Tuning a nanobody against an OTU domain-containing protein

Target, an OTU domain-containing protein from Macrosiphini (possibly a single domain of it): MPKKSKPLTTPKKLIDVLGDGNCWYRCISLWINGSEEHHELVRLKLYQFFMTDNRVRAYVGDIDSYLDINPLNVIGTWATDVEIFATALMLNTNIYIYSDYHKSWQLFGKNGNYKDGVRVNENCLYMCHINRNHYSVVADVNDK

Starting nanobody: EVQLVESGGGLVQAGGSLRLSCVASGIGANLDYMAWYRQPPGNERDWVATIFGETTFYADSVKGRFTVSRDNAKNTLYLQMNSLEPEDTATYYCWDRENKIWGQGTLVTVSS

Predicted structure:
């Protein structure tokens, strides 16, 4: 029998990053490069991926119009769910985001799927969306 | 438990090349989310390169000279180091983000 998935519980421990409009990229840099200081490299890689990936194009449609409103390549531009979607694809990993507003975990899947509701603790990235304007890294969750 | 063993370090002259290996073993071992770090003598451990899914990232100091790759069939992570400089002298570690474990390290010495 395959192992049964376990639900993620609420966040217990957060690692905060500088709240300067780059916090999504700082969180990703902390997860994958060991420090939030490499956030500009993450932003550049995502921008390059954004401009070249057919799944992102299918999701967004008119890339140029999107970038006029959400200039992803400009330092300090806030990430939206579009950038989170693209990040999961680029890194080939599931990304789980706990919204403190909705009190729930949301999945941005490595295959471009979205799901509300959390399954198992797995090899992927966990973030917390705080006050609808900031991201922090989730380092641990409660036991129940 | 997962274990990581680095190899391939040694003494090399400036301008030379080395390929480092990191073999992962144990239940749950995989190479999907790995990194290379290095610790120069008397200094802190520095990030070198990350492989995350099919995407790679490199520190500015090694871009264009180092290439990270993996062979999942052999459970081995590689770091190809070209155009080595004396400043590349360090103990090199692989890091498994999922399991939060380090290898024991392999020493690279680049002489002028």
């Amino acid at each position: 029998m395959p192992k049964k998935s376990k639900p993620l519980t609420t966040p217990k421990k957060l690692i905060d990053v500088l709240g300067d409009g780059n916090c999504w990229y700082r969180c990703i840099s902390l997860w994958i490069n060991g420090s939030e200081e490499h956030h500009e490299l993450v932003r550049l890689k995502l921008y390059q991926f954004f401009m070249t990936d057919n799944r992102v194009r299918a999701y967004v449609g008119d890339i140029d119009s999107y970038l006029d409103i959400n200039p992803l390549n400009v330092i300090g531009t806030w990430a939206t769910d579009v950038e989170i979607f693209a990040t999961a694809l680029m890194l080939n990993t599931n990304i789980y985001i706990y919204s403190d507003y909705h009190k729930s975990w949301q999945l941005f899947g490595k295959n471009g799927n979205y799901k509300d509701g959390v399954r198992v603790n797995e090899n992927c990235l966990y973030m917390c969306h705080i006050n609808r304007n900031h991201y922090s890294v989730v380092a641990d969750v409660n036991d129940k | 438990e997962v274990q990581l063993v680095e190899s391939g370090g040694g003494l090399v002259q400036a301008g030379g090349s080395l390929r480092l290996s990191c073999v992962a073993s144990g239940i749950g071992a995989n190479l999907d989310y790995m990194a290379w770090y290095r610790q120069p003598p008397g200094n802190e451990r520095d990030w070198v390169a990350t492989i995350f899914g099919e995407t790679t990232f490199y520190a500015d100091s090694v871009k264009g000279r180092f290439t990270v790759s993996r062979d999942n069939a052999k459970n081995t992570l590689y770091l190809q180091m070209n155009s080595l400089e004396p400043e590349d002298t360090a103990t090199y570690y692989c890091w498994d983000r999922e399991n939060k474990i380090w290898g024991q390290g392999t020493l690279v010495t680049v002489s002028s």

The target's site combines helical residues W31, I32, L41, K45, M90 and L91, strand residue L125, and loop residues including M1, N33, G34, N92, T93 and N123. Numbering is sequential along each chain, with no antibody scheme. Every structure and outcome here comes from computation, not from a laboratory. Substitutions are always in the nanobody, and each variant is built on and compared with the current lead, initially the starting design.

1. Y33 in CDR1 hydrogen-bonds to the backbone of target N92 and rests on T93. Does Y33R hurt binding? Prediction: no, it is essentially unchanged. Arginine bonds instead to target T93 and the N123 backbone, apparently trading one polar attachment for a comparable one. The starting design stays.

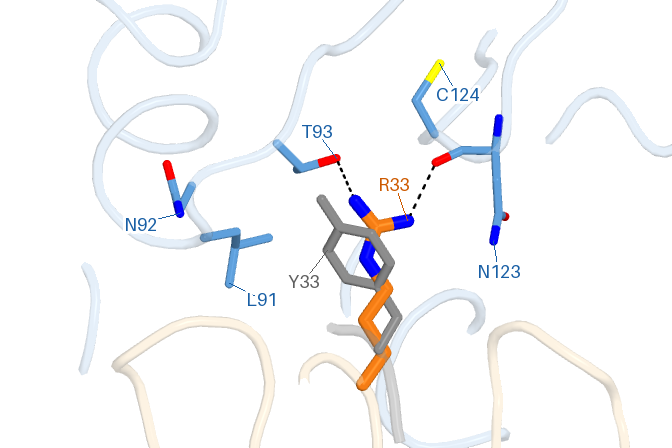
Y33R near target N92, T93 and N123, with the old side chain gray, the new one orange and target residues blue. Each close-up shows one of several predicted models, with close polar atoms joined by dashes; the text counts only contacts that most of the models share.

2. F52 in CDR2 lies against target I32, L91 and T93, while in CDR3, R97 leans on target W31 and K100 has no steady partner. What is the effect of F52V+R97I+K100E? Prediction: negative. The complex cannot be modelled confidently. Losing the ring at 52 is a plausible cause, though the substitutions are not separated.

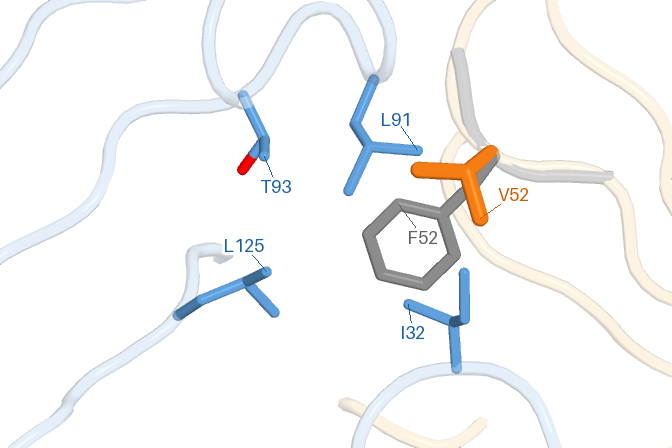
F52V laid onto the earlier design's pose, with target I32, L91, T93 and L125.

3. In CDR2, E54 has no stable contact, whereas F57 nestles among target I32, L41, V42, K45 and L91; R97 still meets target W31. Is binding gained or reduced with E54N+F57M+R97H? Prediction: greatly reduced. No reliable arrangement emerges. Methionine may fill the ring's space poorly, but any of the three could contribute.

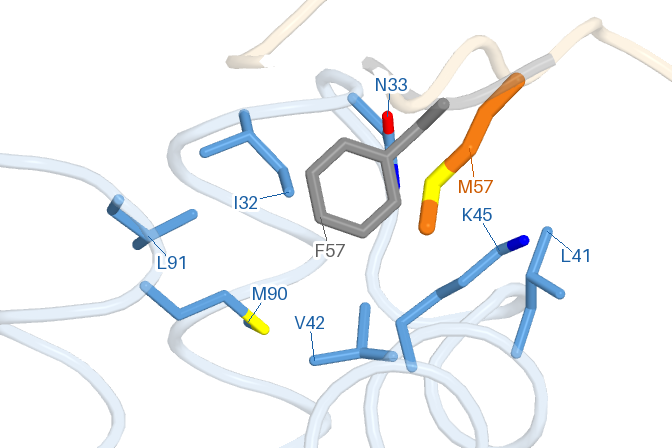
F57M among target I32, L41, V42, K45 and L91.

4. Y33 holds target N92 and T93, G53 in CDR2 grazes target L91 and N92, and K100 is unengaged. Is binding tighter, looser or the same with Y33K+G53N+K100E? Prediction: tighter. N53 hydrogen-bonds to the backbone of target L91 and N92, and neighboring E54 gains a bond to N92. K33 and E100 only brush target N123 and M1, respectively. The new bonds may explain the gain, although credit belongs to the set. This variant becomes the current lead.

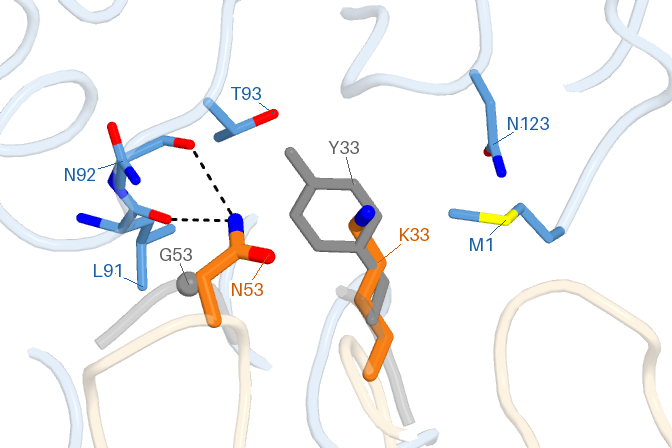
Y33K and G53N near target L91, N92, T93 and N123.

5. F52 now also reaches target L125. T55 in CDR2 touches target K45 and L91 and bonds to the M90 backbone, and R97 both touches target W31 and bonds to its backbone. Does F52P+T55V+R97S impair binding? Prediction: yes, severely. The model finds no convincing placement. Removing a ring and side-chain hydrogen-bond donors together may be too much, and proline could also distort CDR2.

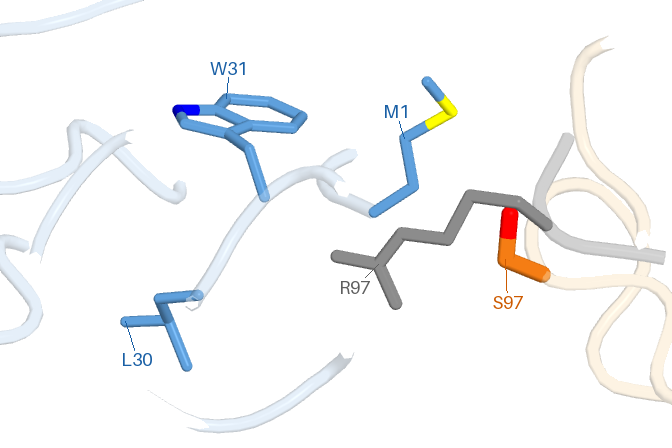
R97S laid onto the earlier design's pose, near target M1, L30 and W31.

6. T55 sits by target K45 and L91, bonded to the M90 backbone. Does T55M hurt binding? Prediction: no, it helps. Methionine gives up the bond and lies along target K45 and M90, while the nanobody's F57 shifts from target V42 to L41. A longer nonpolar chain probably suits the methionine and the lysine's hydrocarbon stem. T55M joins the lead.

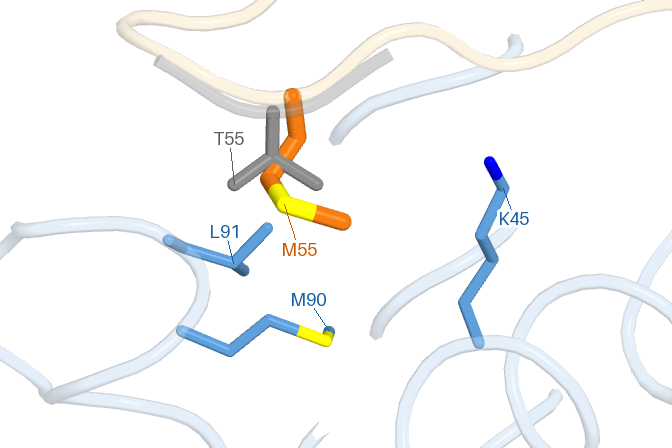
T55M beside target K45, M90 and L91.

7. R97 rests on target W31 and bonds to its backbone. What is the effect of R97I? Prediction: strongly positive. Isoleucine only skims target M1, W31 and I32, but framework Y37 gains contact and a backbone bond with target G34, and E100 bonds to the M1 backbone. T50 loses its bond to target N33. Replacing a long, charged side chain may let the surrounding surfaces settle together. R97I is kept, and its success casts further suspicion on F52V in variant 2.

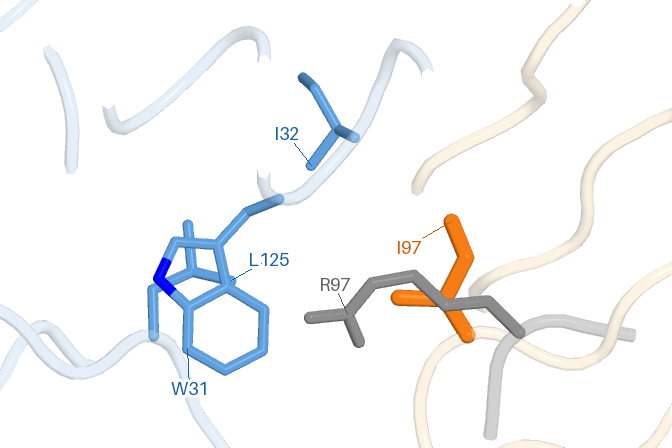
R97I near target W31, I32 and L125.

8. F52 covers target I32, L91, T93 and L125. Is binding gained or reduced with F52L? Prediction: sharply reduced. Leucine retains only I32 and L91, and the nanobody's N53 and E54 lose their bonds to target N92. Hydrophobicity alone seems insufficient: the flat ring may also position the rest of the loop.

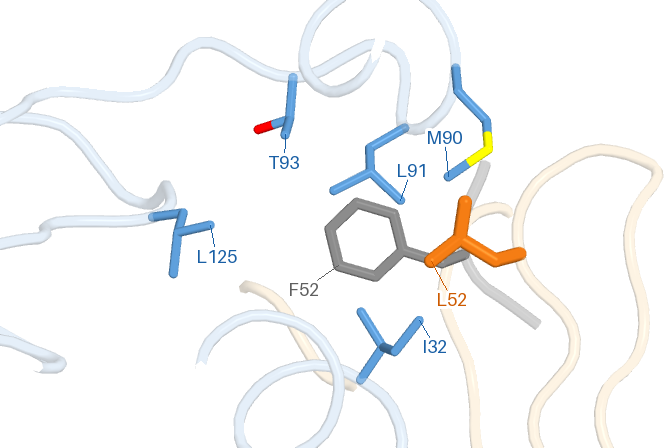
F52L with target I32, M90, L91, T93 and L125.

9. The lead still has F52 on that same patch. What is the verdict on F52Y: tighter, looser or the same? Prediction: about the same. Tyrosine keeps target I32, L91 and T93, suggesting that the ring matters more than reaching L125. The lead retains phenylalanine.

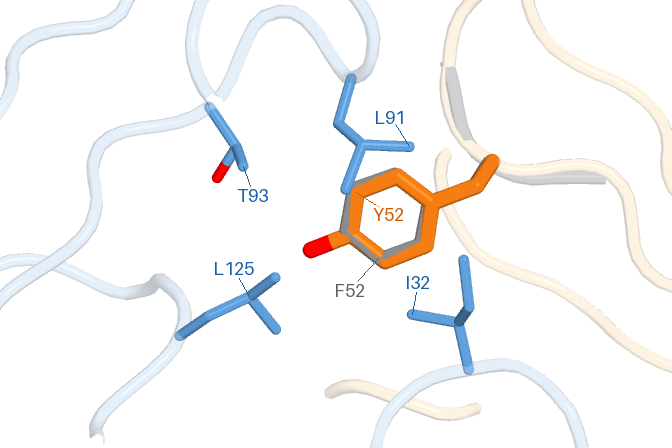
F52Y with target I32, L91, T93 and L125.

10. K33 lightly touches target T93 and N123, M55 lies along target K45 and M90, and I97 skims target M1, W31 and I32. Does K33Y+M55T+I97L impair binding? Prediction: yes, heavily. The modelled complex becomes uncertain. Undoing the helpful T55M probably costs something, but the shares of the three changes are unknown.

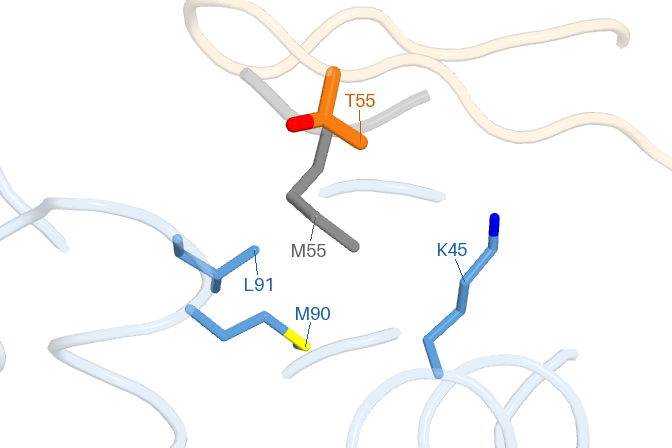
M55T laid onto the earlier design's pose, beside target K45, M90 and L91.

11. F52 and F57 both meet target I32 and L91, and E98 in CDR3 hydrogen-bonds to target N123. Does F52S+F57A+E98K hurt binding? Prediction: yes, a great deal. No trustworthy binding geometry remains. Stripping both rings likely hollows out the hydrophobic center, and the charge reversal may add to the loss.

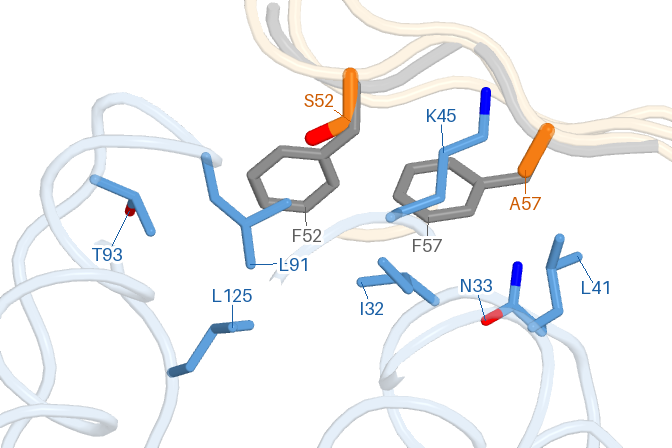
F57A and F52S laid onto the earlier design's pose, with target I32, L41, K45, L91 and T93.

12. T50 in CDR2 touches target I32 and hydrogen-bonds to its backbone. What is the effect of T50V? Prediction: strongly negative. Valine makes only glancing contact with target I32 and N33, and the nanobody's Y37 loses hold of target G34. Since valine is close to threonine in shape, the missing hydroxyl is the likely cause.

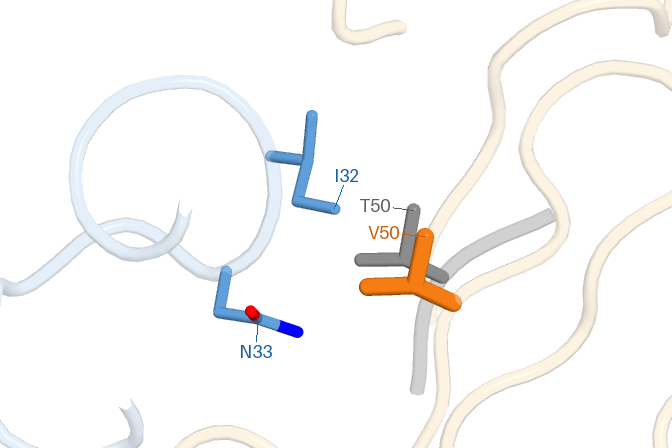
T50V beside target I32 and N33.

13. E54 hydrogen-bonds to target N92. Is binding gained or reduced with E54N? Prediction: reduced. Asparagine hardly reaches N92, so glutamate's extra length or its charged acceptor group appears useful here.

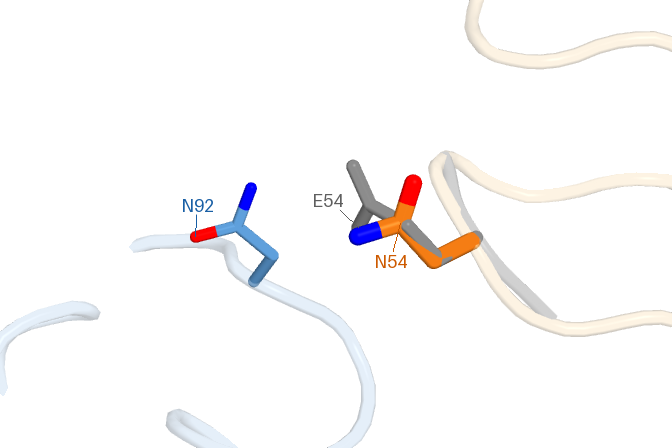
E54N beside target N92.

14. F52 spans target I32, L91, T93 and L125. Is binding tighter, looser or the same with F52T? Prediction: much looser. Threonine retains only L91, bonding to its backbone. K33 picks up bonds to the target's L91 and N92 backbone, but N53 and E54 lose theirs. The new polar contacts apparently cannot make up for the ring and the network beside it.

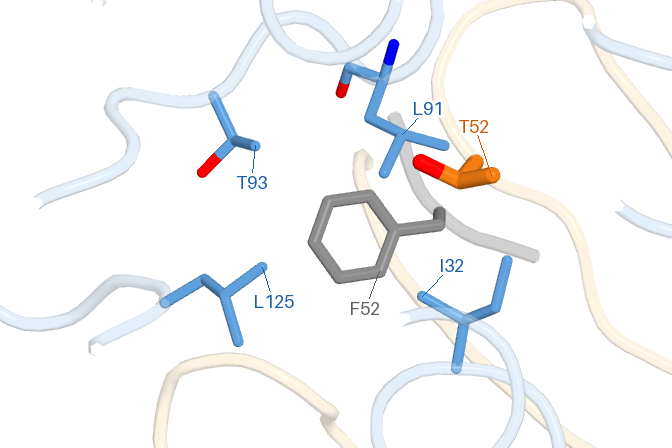
F52T with target I32, L91, T93 and L125.

15. N53 bonds to the backbone of target L91 and N92, Y58 in CDR2 grazes target L41, and E98 bonds to target N123. Does N53Y+Y58R+E98S impair binding? Prediction: yes, greatly. Y53 merely rests against target N92, R58 remains marginal, and S98 just brushes target M1 and N123. The hydrogen bonds lost at 53 and 98 are plausible causes, though their effects cannot be told apart.

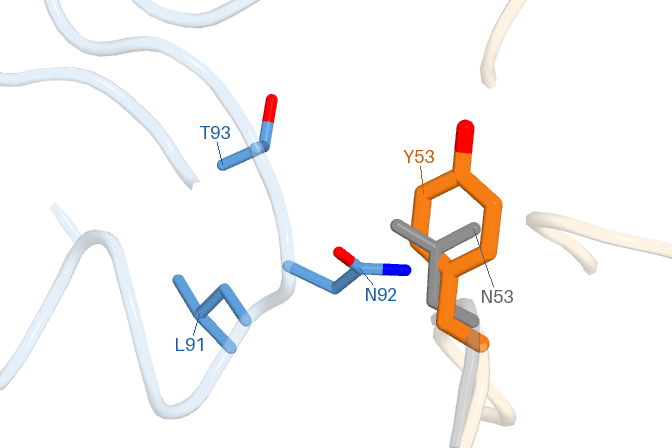
N53Y near target L91, N92 and T93.

16. T50 fits against target I32, bonded to its backbone. Does T50F hurt binding? Prediction: yes, badly. The nanobody can no longer be placed with confidence. Like valine, phenylalanine lacks the hydroxyl, and its bulk probably adds crowding.

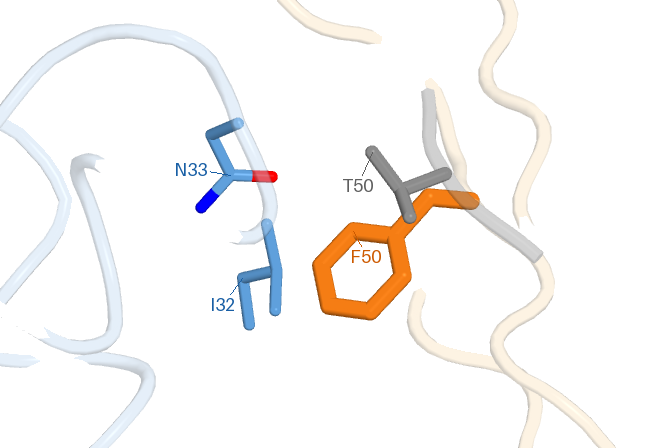
T50F beside target I32 and N33.

17. F57 sits among target I32, L41, K45 and L91. What is the effect of F57V? Prediction: strongly negative. Valine keeps L41 and K45 but loses I32 and L91. It seems too short to bridge these helical residues, and new bonds from the nanobody's Y37 and T50 to target N33 do not compensate.

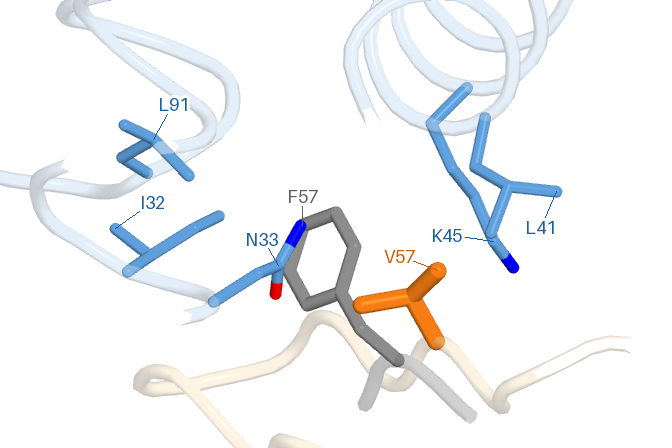
F57V among target I32, L41, K45 and L91.

18. N53 touches target N92 and bonds to the backbone of both L91 and N92. Is binding gained or reduced with N53R? Prediction: greatly reduced. Arginine touches both residues but keeps only the N92 bond, and brings positive charge close to target K110. Repulsion and a poorer fit to the backbone may both contribute.

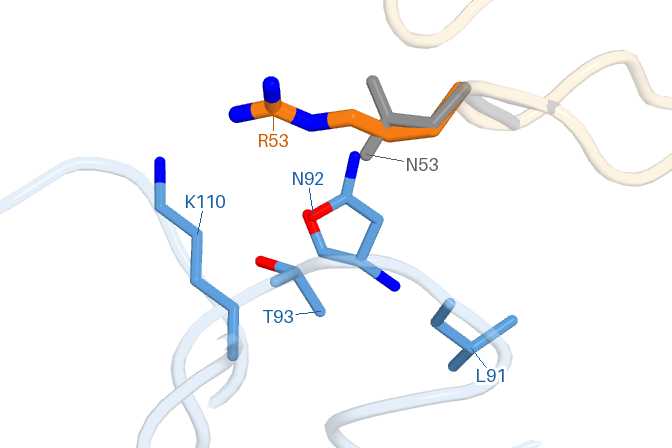
N53R near target L91, N92, T93 and K110.

The best design is variant 7, carrying Y33K+G53N+T55M+R97I+K100E. Its interface is modelled confidently, and it is predicted to bind far better than the starting nanobody.

Final sequence: EVQLVESGGGLVQAGGSLRLSCVASGIGANLDKMAWYRQPPGNERDWVATIFNEMTFYADSVKGRFTVSRDNAKNTLYLQMNSLEPEDTATYYCWDIENEIWGQGTLVTVSS

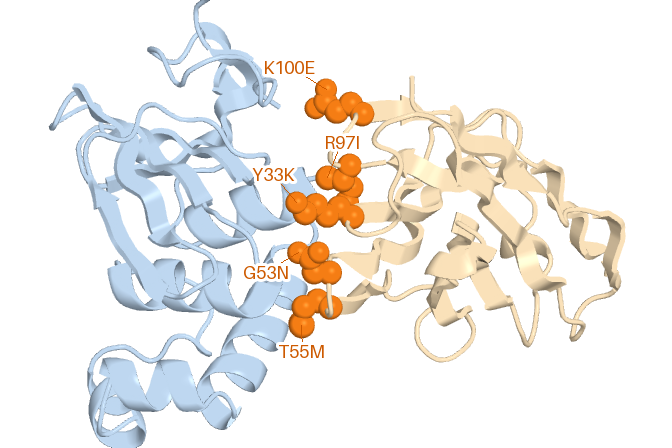
The final complex, with the target pale blue, the nanobody pale orange and side chains that differ from the start as orange spheres.

For this target, the predictions favor an interface carried largely by CDR2. Its center is aromatic: phenylalanine or tyrosine at 52 and phenylalanine at 57, both covering target I32 and L91, with methionine at 55 along target K45 and M90. Around it they favor well-fitted polar groups: threonine at 50 for the target's I32 backbone, asparagine at 53 for its L91 and N92 backbone, and glutamate at 54 for N92.

In CDR3, isoleucine is preferred to arginine at 97. The final model also has E98 bonded to target N123, E100 to the M1 backbone, and framework Y37 and W47 against the target's G34 region, though none of these is tested alone. Position 33 appears more tolerant. The predictions argue against smaller, nonaromatic residues at 52 or 57, losing the hydroxyl at 50, shortening 54 to asparagine, and placing a long, positive side chain at 53 near target K110.